The site to be covered on this target, a PemK/MazF family toxin from a betaproteobacterial type II toxin-antitoxin system, is largely nonpolar but broken up by polar groups. A helix presents tyrosine, glutamine and histidine among small alanines, next to aliphatic side chains from neighboring strands and loops. A binder has to cover the greasy surface without stranding the polar groups. All structures and binding effects described here are computed predictions, not experimental findings.

Target sequence: MSRTWPTPAVGDIVWCRFPELPDLQPGPKPRPALVIGVETRSDGVNVPVAYGTSQRVDQLLAGEFSITRNFHAQAFLLAGLAEDTKFNLGEVVELPWQDRYFGVPPRPKHGQTPKLGTLHASVYQAAAAAHD

Starting binder, a 77-residue miniprotein: MEEIAREFREFLRSLKDEISEEDYREAEEQLEEALAIKDPEARAKALLNWFSQFMQKHPGAGKKGLPLFFLFLEFLQ

The binder starts with its third and fourth helices against the site. From helix 3, L48, F51, M55 and Q56 lie along target A121, Y124 and A128, while N49 hydrogen-bonds to target Q125. From helix 4, L66, P67 and F70 cover the aliphatic patch around target V10, and F69 and L73 meet the target helix. The binder's last residue, Q77, hydrogen-bonds to target H131. Every trial applies its swaps to the best design so far and is compared with it.

My read on L66V is that it probably makes no real difference to predicted affinity. Binder L66 rests against target V10 and Y124, and valine keeps the aliphatic character with a shorter reach. The variant's placement is uncertain, so I cannot say whether those contacts survive. Leucine stays.

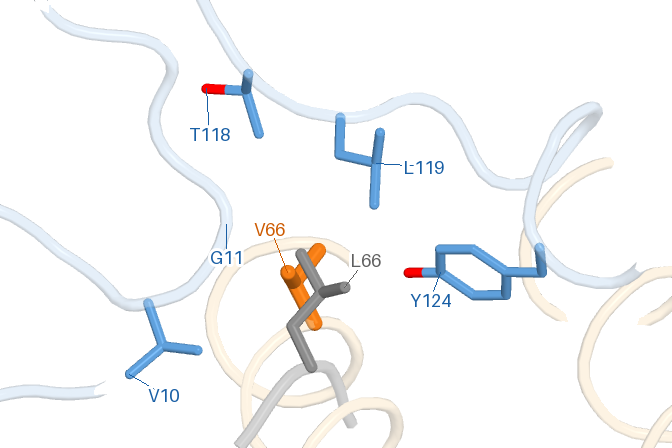
L66V near target V10, L119 and Y124, with the old side chain in gray, the new one in orange and target residues in blue. In every panel, a dashed line is a polar contact in that particular model; the text goes by what most predictions agree on, which may be fewer bonds.

Under S52V+G65I, predicted affinity moves downward. Binder S52 only grazes target Y124 and Q125, and G65 has no lasting contact. Both swaps add branched, nonpolar bulk, which may crowd the interface or strain the helices. With no reliable pose and the two made together, neither can be singled out, and both are dropped.

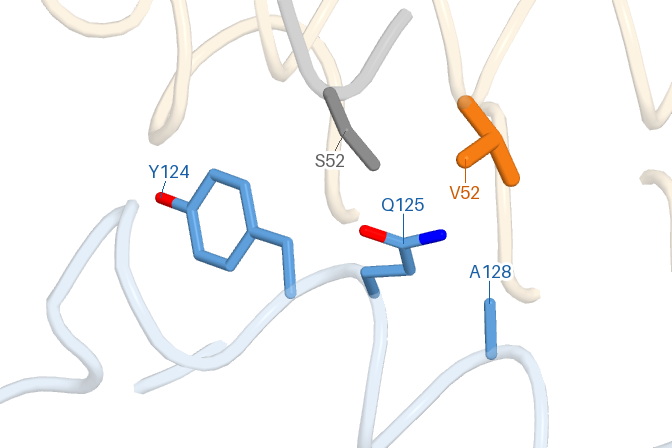
S52V beside target Y124, Q125 and A128.

Introduced into the binder, L73T compromises the computed affinity. Binder L73 lies against target A128 and H131, and its backbone hydrogen-bonds to that histidine. Threonine is shorter, more polar and less suited to a helix, so it plausibly covers this surface less well, though the model cannot place the variant with confidence. L73 remains.

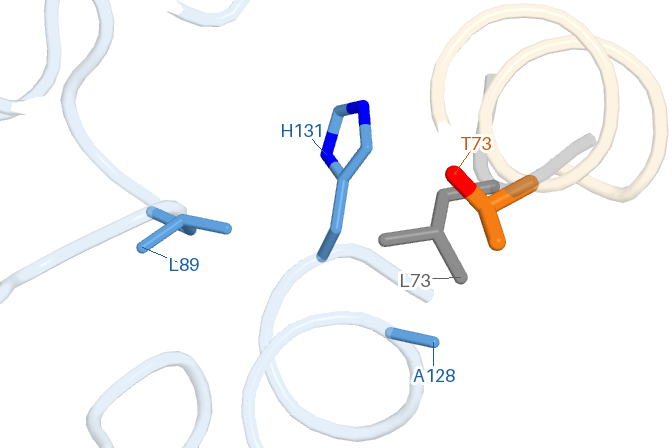
L73T near target L89, A128 and H131.

With F70D+Q77L, the binder is expected to bind less tightly. Binder F70 sits on target V10, L34, I36 and L119, where aspartate would put a charge against hydrocarbon. Leucine at 77 cannot make glutamine's side-chain hydrogen bonds to target H131. Either could account for the loss, and no dependable pose emerges. Neither is kept.

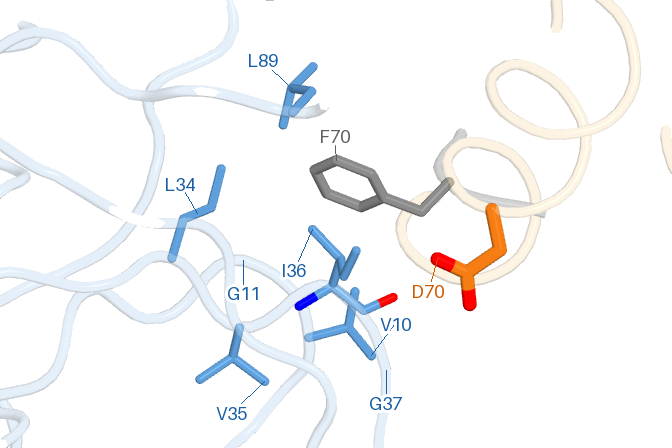
F70D, laid onto the earlier design's pose, near target V10, L34 and I36.

Predicted affinity following I4L+M55N+K63E increases, and this becomes the best design so far. Binder positions 4 and 63 stay clear of the target before and after. At 55, a methionine lying against target Y124 gives way to an asparagine that just brushes Y124 and A121. Elsewhere, binder L48 gains contact with Y124, S52 hydrogen-bonds to the backbone of A121, and Q56 reaches target S122, while P67 leaves V10. The smaller residue may let helix 3 settle against the target, but the credit belongs to the group.

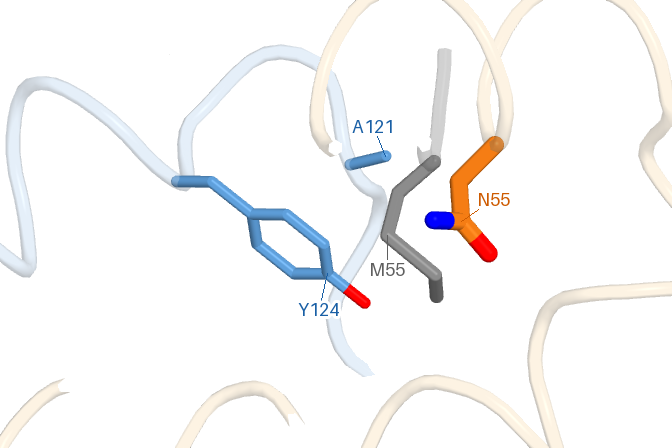
M55N beside target A121 and Y124.

In the L48N+S52K variant, predicted recognition of the target is far poorer. Binder L48 now spans target Y124, Q125 and A128, and asparagine offers less nonpolar surface to do so. Lysine replaces the small hydroxyl at 52 with a long, charged chain next to the backbone of target A121. Both are plausible liabilities, but the pose is too uncertain to tell which matters. The pair is discarded.

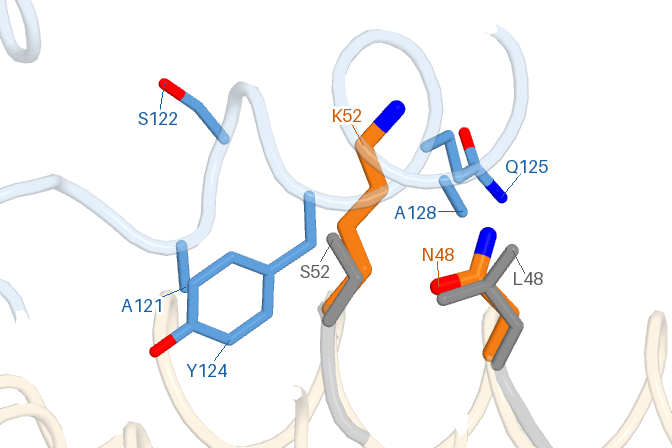
L48N+S52K, laid onto the earlier design's pose, near target A121, Y124, Q125 and A128.

My read on L48R+G65T+F69K is a probable large loss in predicted affinity. Binder L48 and F69 both touch target Y124, with F69 also covering A127, and G65 skims the same ring. Surrounding that ring with positive charges and a bulkier residue at 65 would likely disrupt its packing. The model finds no convincing placement, and none of these swaps goes forward.

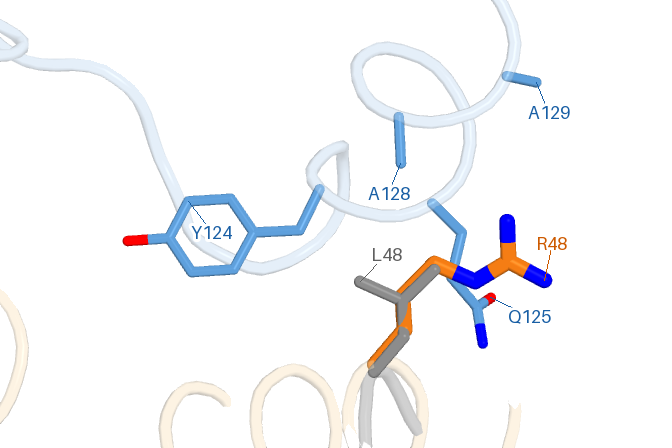
L48R, laid onto the earlier design's pose, near target Y124, Q125 and A128.

Under S52A+G65K, modelled affinity falls steeply. Alanine removes the hydroxyl from binder S52, the residue bonded to the backbone of target A121, while lysine adds length and charge where G65 lies near target Y124. Lost bonding and crowding are both possible, and the unsettled pose cannot separate them. Serine and glycine stay.

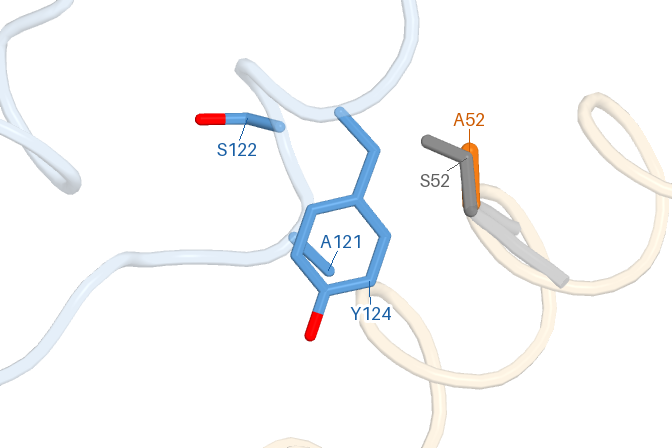
S52A, laid onto the earlier design's pose, beside target A121, S122 and Y124.

Introduced together, N49D+L76M improve the predicted affinity and are carried forward. Binder N49 has by now slipped to a glancing contact with target Q125, and aspartate, a good acceptor for a glutamine amide, restores a hydrogen bond. Binder S52 also bonds to Q125. The flexible M76 settles against target A128, which leucine only grazed. Either swap, or both, could supply the gain.

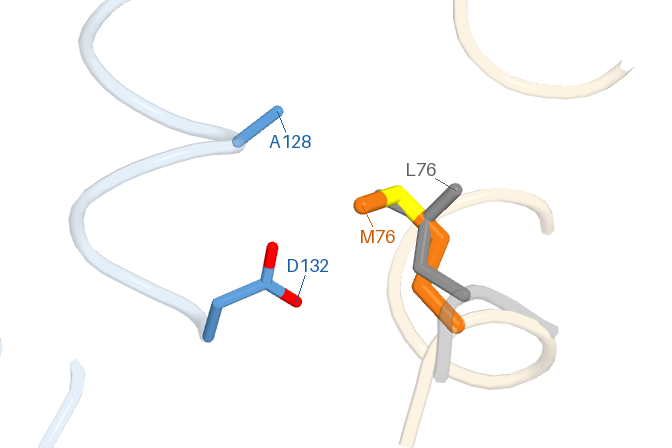
L76M near target A128 and D132.

With G65I, the binder is expected to bind far less tightly. Binder G65 lies at the edge of target Y124, and the isoleucine variant has no trustworthy pose. This swap is made alone, so the penalty is its own. I infer that a bulky side chain is costly here, either against the tyrosine or within the binder, which may also bear on the earlier losses involving position 65. Glycine is retained.

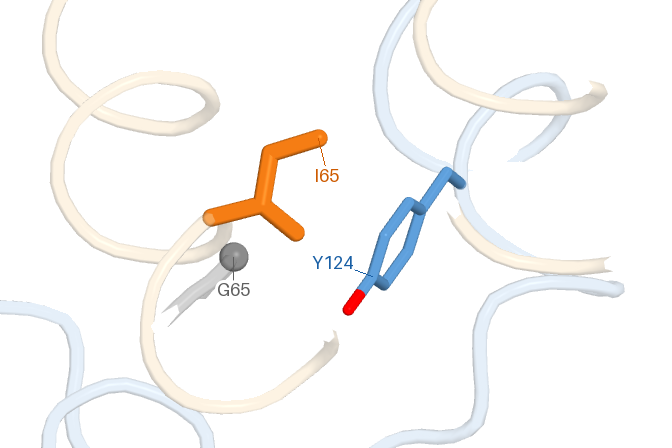
G65I beside target Y124.

Computed affinity following E41K decreases. Neither residue at binder position 41 makes lasting contact with the target. Elsewhere, binder S52 loses its bond to target Q125, and N55 comes to rest on target Y124. The charge reversal may act indirectly, but the contacts do not really explain the result. E41 stays.

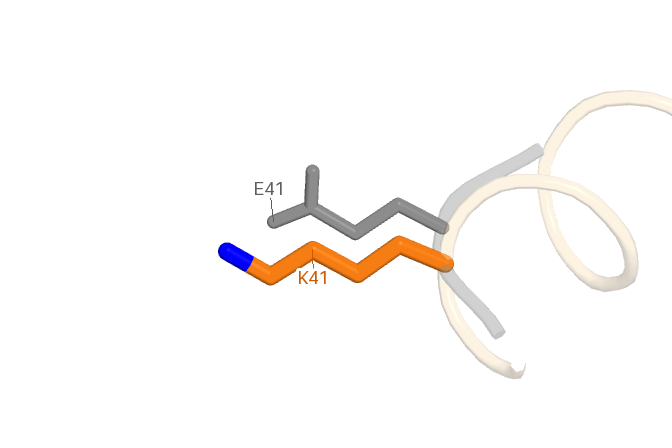
E41K, with no target residue close enough to be drawn.

In the F51L+S52V+G65I variant, predicted recognition is much poorer than in the best design so far. Binder I65 does lie against target Y124, but L51 loses the contact that phenylalanine had with it. V52 merely touches target Q125, giving up serine's bonds to Q125 and A121 and its contact with Y124. Binder Q56 leaves target A121 and S122, while N55 meets A121. Isoleucine can therefore be fitted in, perhaps at the cost of shifting helix 3, though the blame cannot be divided among the swaps. The set is dropped.

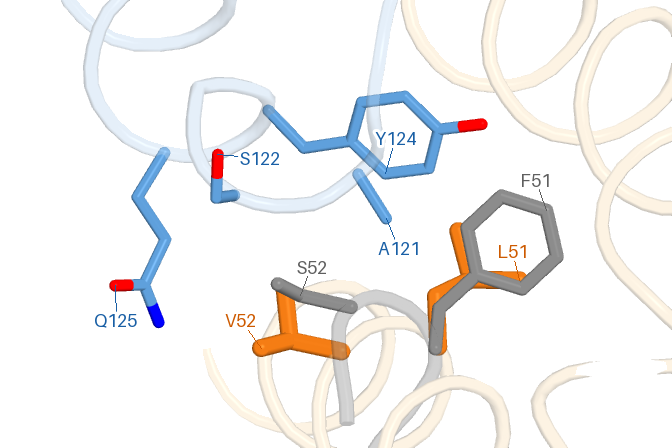
F51L+S52V near target A121, S122, Y124 and Q125.

My read on G65I+L66V is that predicted affinity probably drops sharply. Binder L66 now reaches target V10, G11, L119 and Y124, and valine might cover less of them, although the pose is unresolved. G65I alone already causes a large loss, so this says little about valine. Neither swap is adopted.

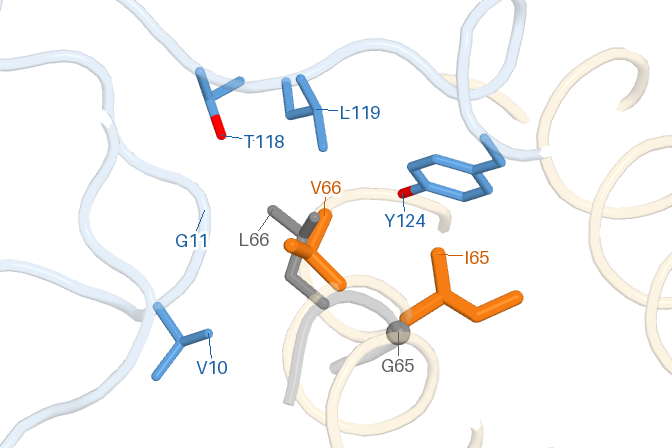
G65I+L66V near target V10, G11, L119 and Y124.

Under F51L, predicted affinity moves strongly upward, and the swap is kept. Binder L51 lies against target Y124 as phenylalanine did, and binder N55 gains a hydrogen bond to that tyrosine. The smaller side chain may give the ring room to meet the asparagine. The same swap failed alongside S52V+G65I, so a losing combination can hide a useful change.

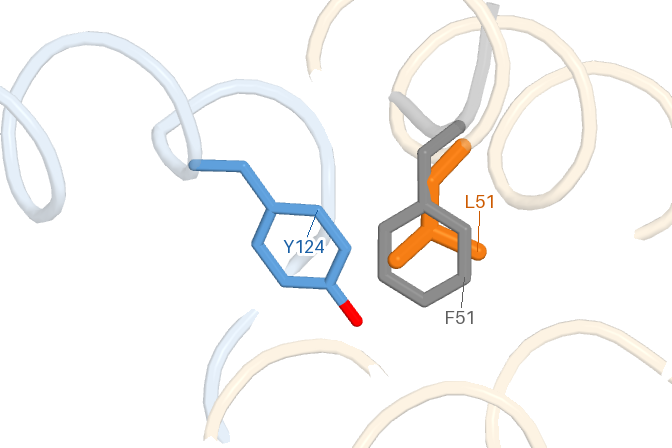
F51L beside target Y124.

Introduced into the binder, G62Y+L73Y severely compromise the modelled affinity. Binder G62 just skirts target Y124, and L73 fits against target A128 and H131. Large rings may overfill either spot, but no secure pose shows which. Both swaps are set aside.

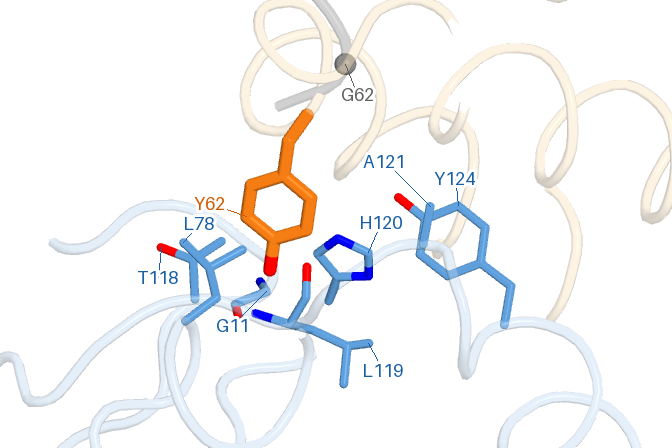
G62Y, laid onto the earlier design's pose, near target L119, H120, A121 and Y124.

With G62S, the binder is expected to bind more tightly, and serine is kept. Binder S62 has no persistent target contact, whereas glycine grazed Y124. Binder P67 returns to target V10, and F69 loses a contact with target L119. Serine may steady helix 4, but the contacts offer no direct explanation.

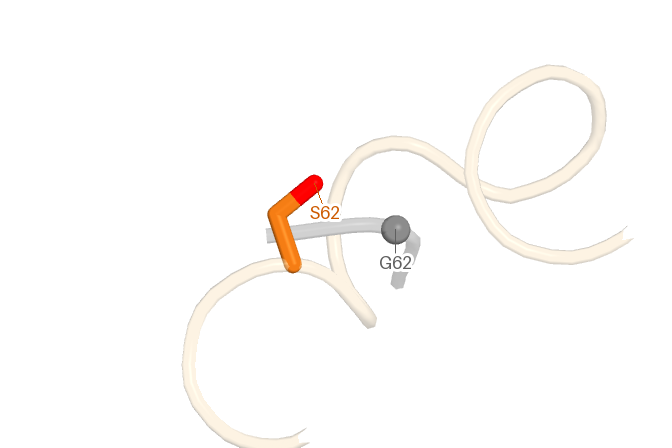
G62S, with no target residue close enough to be drawn.

The best design overall carries I4L+N49D+F51L+M55N+G62S+K63E+L76M. It is predicted to bind far better than the start, with a confidently modelled interface.

Final binder: MEELAREFREFLRSLKDEISEEDYREAEEQLEEALAIKDPEARAKALLDWLSQFNQKHPGASEKGLPLFFLFLEFMQ

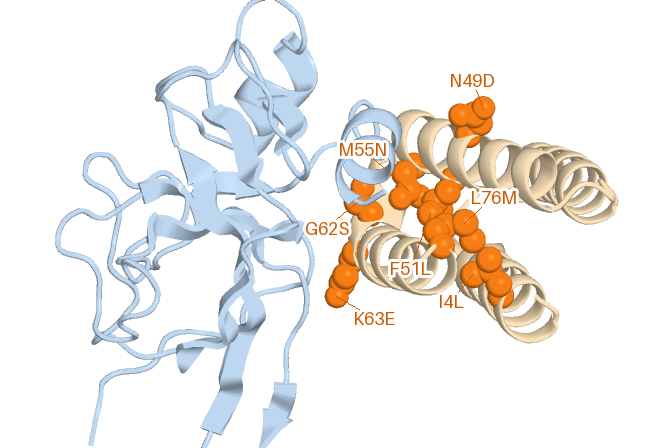
The whole final complex, with the target in pale blue, the binder in pale orange and side chains that differ from the start as orange spheres.

The predictions favor a close, mostly nonpolar enclosure for target Y124, built from binder L48, L51, L66 and F69, with N55 supplying a hydrogen bond. Leucine in place of phenylalanine at 51 is the clearest single gain. Binder F70, helped by L66 and P67, covers the aliphatic patch at target V10, L34, I36 and L119, and L73 suits target A128 and H131, with Q77 alongside the histidine. The favored polar partners are short: binder D49 and S52 for target Q125, with S52 also bonding to the backbone of A121 and Q56 resting nearby. M76 arrives in a winning pair but is not among the final contacts, so its value is uncertain.

The predictions also favor glycine at binder 65, serine at 62 and glutamate at 41. On their own, isoleucine at 65, threonine at 73 and lysine at 41 are each predicted to weaken binding. Polar or charged replacements at 48, 69 and 70, any replacement for S52, and tyrosine at 62 or 73 also look best avoided, although that evidence comes only from combined swaps.